The target was dihydroneopterin aldolase from a Chitinophagaceae bacterium.

Target sequence: MITIHLHNVLFYAYHGIHEEEKVLGNEYELSADIQFHEENEVIHSIQQTIDYVEIYNIIQKRMEVPSPLLETIIMDIGNSITKKYDNIRSISIHLKKNHPPVIGLQGSVGVSWQKQF

Starting minibinder sequence: SREEDERELEELLEEFRESGDEEDLQRIAQELYRVAYRLGRRAVTEIQQELIEILRERRRRRRRRR

Predicted complex (target, then binder):
């Protein structure tokens, strides 16, 4: 089994339910772990693995479209990845908003999405 | 330097308060965050809270005119 890791990937985007968020934007942080079963004794080509550049591109494309809920965003990302790669055994994604626009809130808020096949 | 960053933040905040155009507000906010990150995560949080308050006050004023 091979696990592809994307850790602490940063995006600036204009997601959120509140009008202020559509103007100000926020920093989002995504981590993903994608496990697949290798069919070769040793992987020698990009066609034999899950290309983390393609994973990043899928994520970036979705992050560019403003949406009210983090749940929608993370589910769309997870579904797009698993649609493109039908050999995934498990996937876990974490998405957080690093500076939520809630007066007095220190920290971040986020969601996670995971599936096993 | 820290002093240059703090001065830049003050100038950008003034520009943000005076801007009426949404594209300018977005550009200025992005610049504020970029500068604030050089000062630390606490500065980013403080800038976010200040900008939120400015925008909420502007929205209250527009709502009262309707």
């Amino acid at each position: 089994m091979i696990t592809i890791h994307l850790h602490n990937v940063l995006f600036y985007a204009y997601h959120g339910i509140h009008e202020e968020e559509k103007v100000l934007g926020n920093e989002y942080e995504l981590s993903a772990d994608i496990q697949f079963h290798e069919e070769n004794e040793v992987i020698h080509s990009i066609q034999q693995t899950i290309d983390y550049v393609e994973i990043y591109n899928i994520i970036q494309k979705r992050m560019e479209v403003p949406s009210p809920l983090l749940e929608t965003i993370i589910m769309d990302i997870g579904n797009s990845i698993t649609k493109k790669y039908d050999n995934i055994r498990s996937i876990s994604i974490h998405l957080k908003k690093n500076h939520p626009p809630v007066i007095g809130l220190q920290g971040s808020v986020g969601v996670s999405w995971q599936k096993q096949f | 330097s820290r002093e240059e960053d703090e001065r830049e933040l003050e100038e950008l905040l003034e520009e943000f308060r005076e801007s009426g155009d949404e594209e300018d507000l977005q550009r200025i906010a992005q610049e504020l965050y970029r500068v604030a990150y050089r000062l630390g995560r606490r500065a980013v949080t403080e800038i976010q809270q200040e900008l939120i308050e400015i925008l909420r006050e502007r929205r209250r004023r527009r709502r009262r005119r309707r």

All structures and binding outcomes described here were computed, and none was measured.

The first mutant had aspartate in place of Glu22, a residue on the binder's second helix that only grazed the target's Val23. Predicted binding was essentially unchanged, and the starting design remained the current lead. The shorter aspartate made no lasting contact with the target, suggesting that the original touch contributed little.

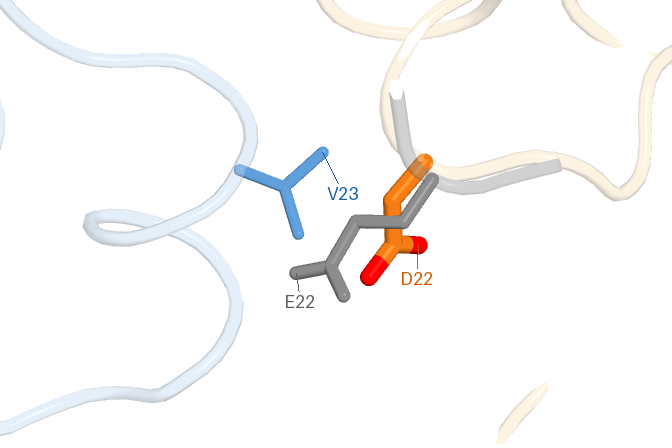
Aspartate in place of binder Glu22 is shown near target Val23, with the old side chain gray, the new one orange and the target residue blue. In every panel, a dashed line is a polar contact in that particular model; the text counts only contacts that most of the models share.

On the same helix, histidine was tried in place of Gln26, which lay against the target's Tyr14 and Val23 and hydrogen-bonded to the backbone of its Lys22. The mutant ranked about level with the current lead and was not kept. Histidine still met Tyr14 and bonded to the backbone of Val23 instead, so one set of contacts apparently stood in for another.

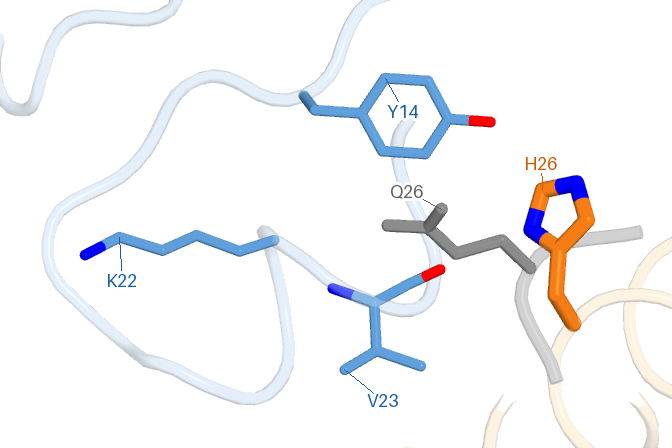
Histidine in place of binder Gln26 is shown with target Tyr14, Lys22 and Val23.

The next mutant carried histidine in place of Leu51, which reached from the binder's third helix to the target's Leu24. Predicted affinity fell sharply, and leucine was retained. No reliable bound arrangement emerged, so there were no new contacts to inspect. A polar, rigid ring was probably a poor match for the hydrocarbon side chain of Leu24.

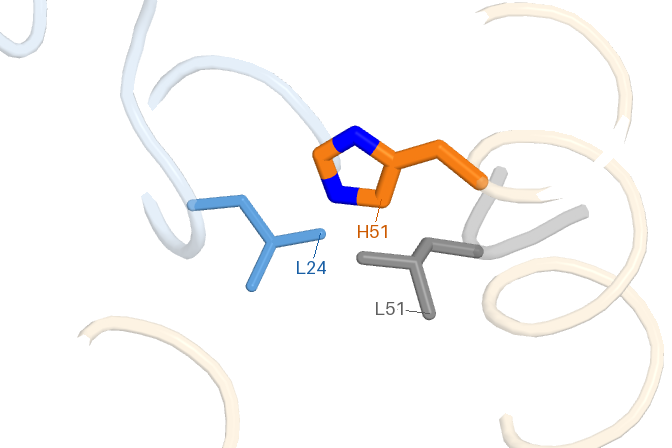
Histidine in place of binder Leu51 is shown with target Leu24.

Phenylalanine was then put in place of Tyr33, a second-helix residue resting on the target's Tyr12. Predicted binding was stronger, and this mutant became the current lead. The ring still rested on Tyr12, while binder Glu53 gained a contact with target Ile103. That contact had also appeared in both neutral mutants, so it hardly explained the gain. Removing the hydroxyl may have made the ring easier to bury.

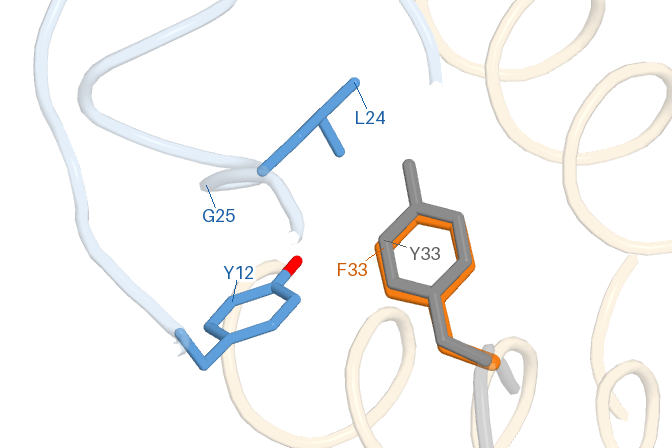
Phenylalanine in place of binder Tyr33 is shown with target Tyr12, Leu24 and Gly25.

With Phe33 carried forward, the binder received asparagine in place of Leu51, the neighbor of target Leu24. This mutant ranked lower and was set aside. Asparagine still touched Leu24, and binder Gln48 now did too, but polar amides presumably could not reproduce the hydrophobic fit of leucine against leucine.

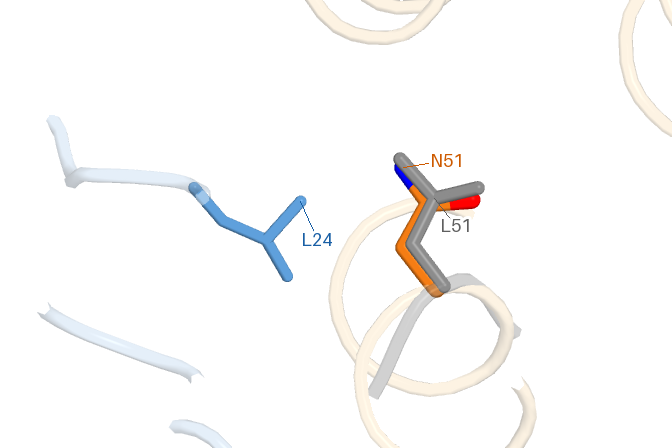
Asparagine in place of binder Leu51 is shown with target Leu24.

Another third-helix mutant had glutamine in place of Glu46, which just brushed the target's Gln106. Predicted affinity held about steady, leaving the current lead as it was. The glutamine found no consistent partner. Binder Gln26 lost its hydrogen bond to target Lys22, and binder Thr45 lost contact with Gln106, so these interactions seemed dispensable.

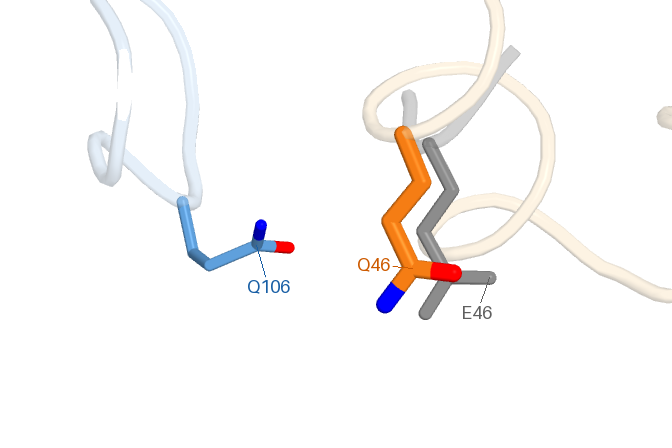
Glutamine in place of binder Glu46 is shown with target Gln106.

Valine was tested in place of the binder's Leu51, again opposite target Leu24. By the model, the mutant was far less likely to bind, and it was discarded. It could not be placed on the target with confidence. Valine is hydrophobic but shorter than leucine and branched nearer the backbone, which suggested that the position needed reach and shape as well as a nonpolar surface.

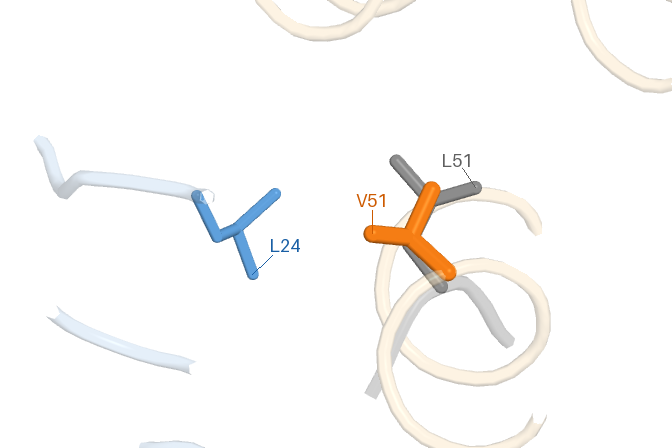
Valine in place of binder Leu51 is shown with target Leu24.

One turn along the third helix, alanine went in place of Leu55, which nestled against the target's Glu20, Val23 and Leu24. Predicted binding was much weaker, and the replacement was dropped. The model gave no dependable complex. Cutting the side chain to a methyl group probably left much of this patch uncovered.

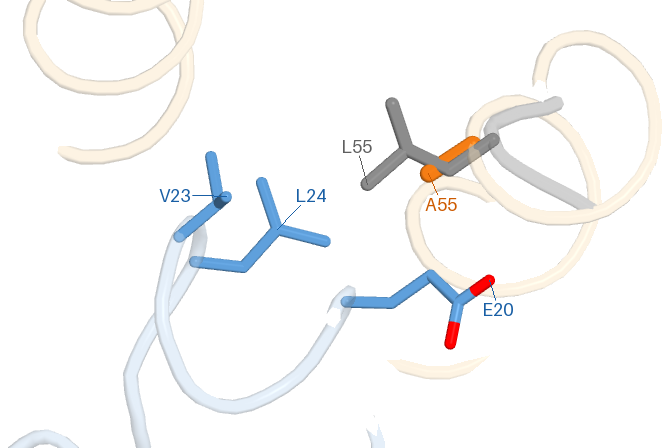
Alanine in place of binder Leu55 is shown with target Glu20, Val23 and Leu24.

The following mutant had valine in place of Ala29, a second-helix residue in marginal contact with target Leu24. It was inferior by the score, so alanine stayed. Valine did press against Leu24, but binder Glu22 and Gln26 lost contact with target Val23, and Gln26 lost its bond to the target's Lys22 backbone. The added bulk may have propped that stretch of helix away from the target.

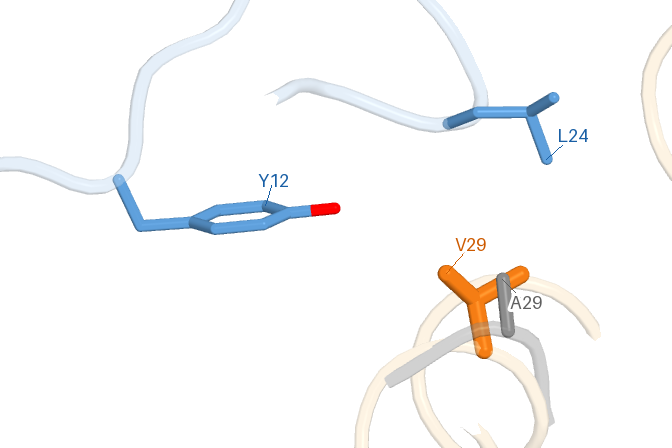
Valine in place of binder Ala29 is shown with target Tyr12 and Leu24.

Tyrosine was introduced in place of the binder's Leu55, which covered target Glu20, Val23 and Leu24. Predicted affinity fell, and the current lead stood. Tyrosine touched the target's Glu19, Glu20 and Val23 but missed Leu24. Binder Glu22 came close to the similarly charged Glu19, and binder Gln26 lost its bond to target Lys22. The long, flat side chain seemed to fit poorly where leucine had sat.

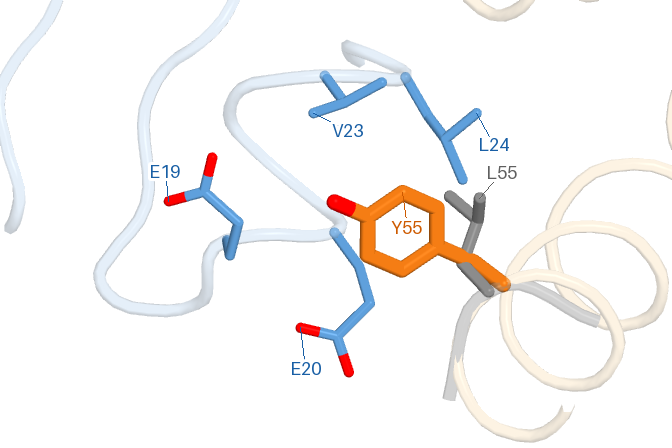
Tyrosine in place of binder Leu55 is shown with target Glu19, Glu20, Val23 and Leu24.

The binder next took glutamate in place of Leu55, facing the same patch of target Glu20, Val23 and Leu24. The mutant ranked far lower and was not retained. Its position on the target was uncertain. A carboxylate here would probably have been repelled by Glu20 and costly to bury against the nonpolar residues.

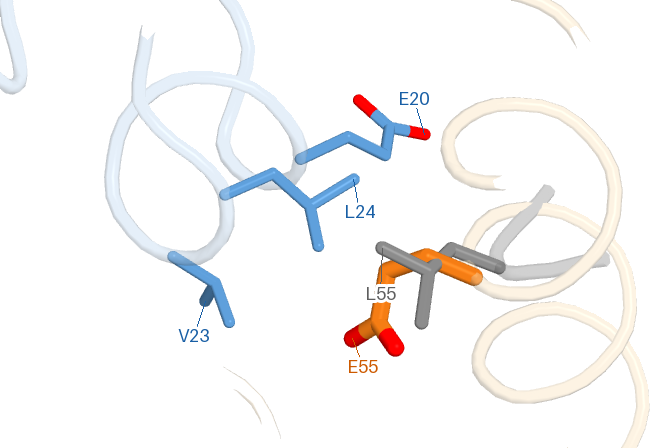
Glutamate in place of binder Leu55 is shown with target Glu20, Val23 and Leu24.

Also on the third helix, phenylalanine was tried in place of Ile52, which contacted the target's Glu20, Leu24 and Pro101. Predicted affinity rose greatly, making this mutant the current lead. The ring kept Glu20 and Pro101, gave up Leu24 and reached target His18 and Glu21. Binder Gln49 also gained a hydrogen bond to the backbone of target Pro100 and a contact with Pro101. The broad aromatic face probably bridged the target's short helix and its proline-containing loop more fully than isoleucine had.

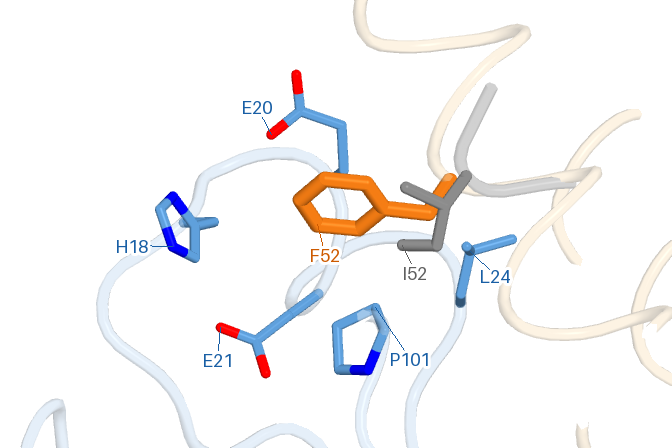
Phenylalanine in place of binder Ile52 is shown with target His18, Glu20, Glu21, Leu24 and Pro101.

Leucine was then put in place of the binder's new Phe52, which touched target His18, Glu20, Glu21 and Pro101. The result was far inferior by the score, and phenylalanine stayed. Leucine met the target's Glu20, Leu24, Pro101 and Ile103, but not His18 or Glu21, and binder Gln49 lost its newly gained contacts. Polar interactions appeared elsewhere, including a salt bridge from binder Arg56 to Glu20, but apparently could not make up for the ring.

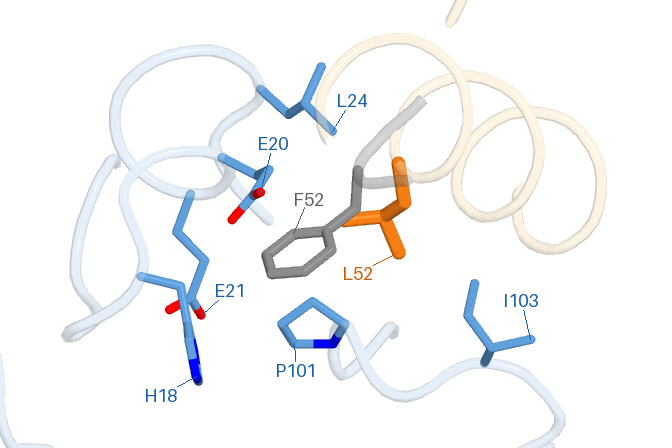
Leucine in place of binder Phe52 is shown with target His18, Glu20, Glu21, Leu24, Pro101 and Ile103.

A second-helix mutant had methionine in place of Gln30, which lay against target Tyr12 and hydrogen-bonded both to it and to the target's Leu24 backbone. Predicted binding was about the same, and the replacement was not adopted. Methionine stayed against Tyr12 without the hydrogen bonds, suggesting that nonpolar contact could roughly offset their loss.

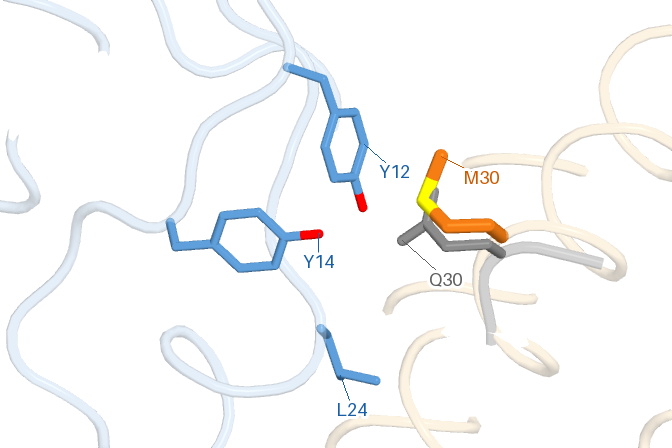
Methionine in place of binder Gln30 is shown with target Tyr12, Tyr14 and Leu24.

Valine was tested in place of the binder's Phe52, the ring spanning target His18, Glu20, Glu21 and Pro101. The model judged this mutant less likely to bind, and it was set aside. Valine reached only Glu20 and Pro101. Binder Arg56 formed its salt bridge to Glu20, while binder Arg41 and Thr45 lost contact with target His99 and Gln106, respectively. Losing the ring's reach was again the likely cause, though the contacts did not clearly explain why valine cost less than leucine.

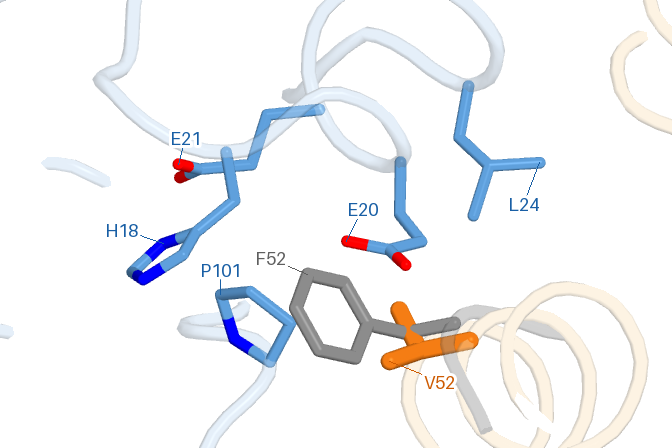
Valine in place of binder Phe52 is shown with target His18, Glu20, Glu21, Leu24 and Pro101.

The next replacement was isoleucine in place of Leu25, which skimmed target Val23 from the binder's second helix. The ranking hardly moved, and the current lead was kept. Isoleucine touched Val23 just as lightly. Binder Arg59 gained a contact with target Glu19, and binder Glu22 lost its contact with Val23. Side-chain branching seemed unimportant at so peripheral a position.

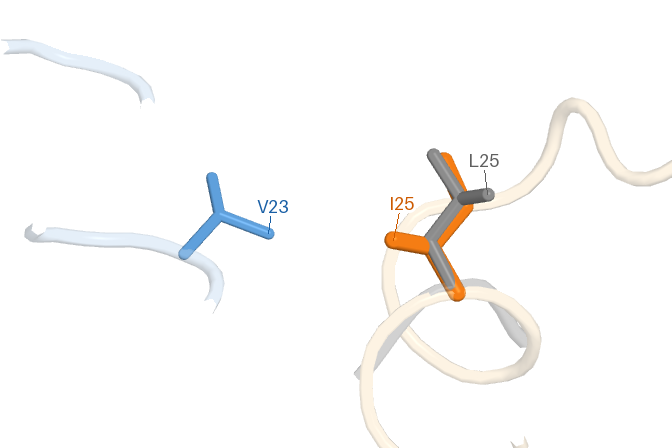
Isoleucine in place of binder Leu25 is shown with target Val23.

Farther along that helix, lysine went in place of Tyr37, which leaned on the target's Glu27 and hydrogen-bonded to it. This mutant ranked higher and became the current lead. Lysine formed a salt bridge with Glu27, and its positive charge probably suited the carboxylate better than the neutral hydroxyl had.

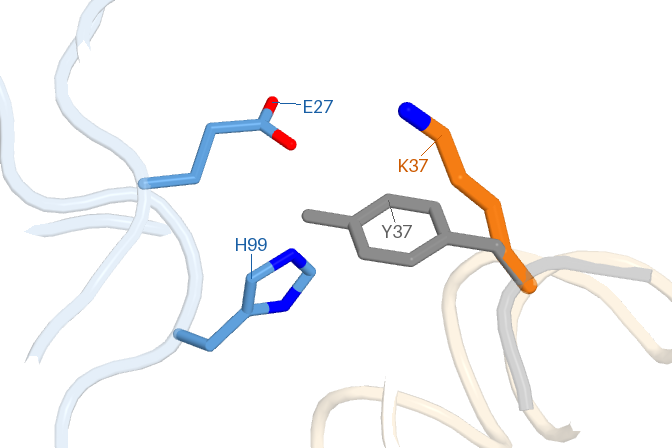
Lysine in place of binder Tyr37 is shown with target Glu27 and His99.

On this background, phenylalanine was tried in place of the binder's Leu55, still seated on target Glu20, Val23 and Leu24. Predicted affinity dropped steeply, so leucine was retained. The ring kept those partners and added target Glu19, but binder Leu51 lost Leu24 and binder Phe52 lost target His18. The salt bridge to Glu20 passed from binder Arg59 to Arg56, and binder Glu22 approached the like charge of Glu19. As with tyrosine, a ring here appeared to disturb the surrounding fit.

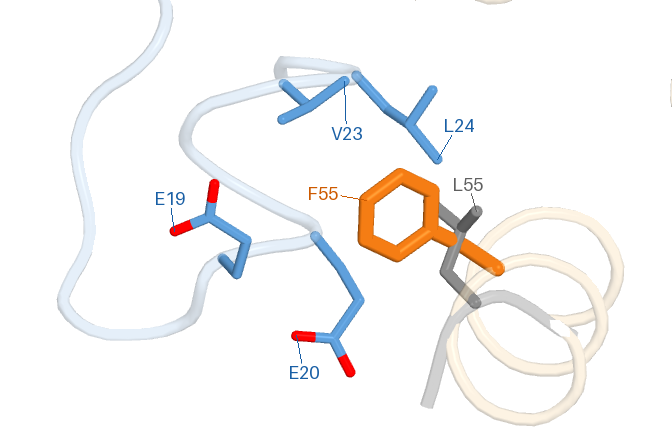
Phenylalanine in place of binder Leu55 is shown with target Glu19, Glu20, Val23 and Leu24.

On the binder's first helix, leucine was put in place of Phe16, which rested against target Leu24. Predicted binding was far weaker, and the mutant was rejected. Leucine made no stable contact with the target, although binder Arg41 gained one with target Asn98. The larger ring was probably needed to reach Leu24 from this helix.

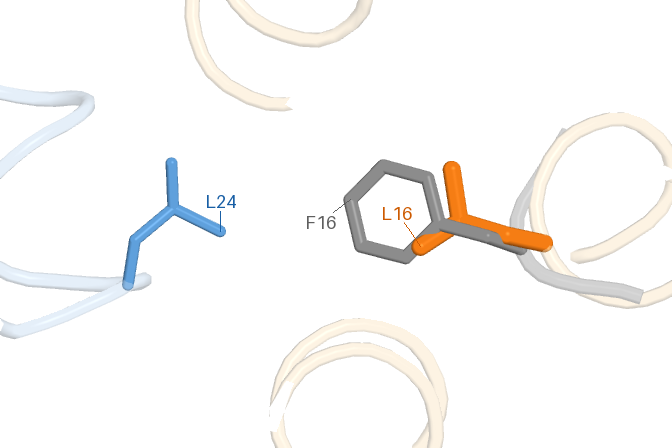
Leucine in place of binder Phe16 is shown with target Leu24.

The best design overall carried phenylalanine in place of Tyr33, lysine in place of Tyr37 and phenylalanine in place of Ile52. It ranked far higher than the starting design, and its interface was predicted with confidence.

Final sequence: SREEDERELEELLEEFRESGDEEDLQRIAQELFRVAKRLGRRAVTEIQQELFEILRERRRRRRRRR

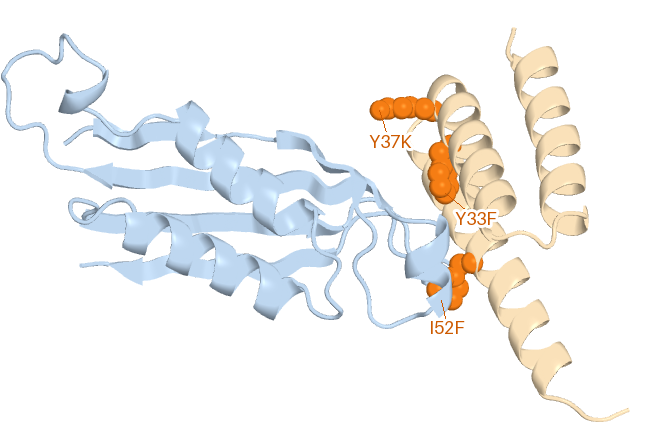
The whole final complex is shown with the target pale blue, the binder pale orange and the side chains that differ from the start as orange spheres.

Taken together, the predictions favored a closely fitted hydrophobic surface around the target's Val23 and Leu24, supplied by binder Phe16, Leu51 and Leu55, with a small alanine at binder position 29. The largest gain came from an aromatic ring at binder position 52, spanning target His18, Glu20, Glu21 and Pro101, while nearby binder Gln49 hydrogen-bonded to the backbone of the target loop around Pro101. The predictions also favored a positive charge at binder position 37, opposite target Glu27, and phenylalanine over tyrosine at 33, although Phe33 was not among the final design's steady contacts. Binder positions 22, 25, 26, 30 and 46 each tolerated the one replacement tried.

The binder changes to avoid, by the model, were exchanging the rings at 16 or 52 for aliphatic side chains, adding bulk at 29, putting a shorter or polar residue at 51, and putting a tiny, acidic or aromatic residue at 55. Around the target's Leu24, the predictions favored side chains that were both nonpolar and matched to the site in size and shape.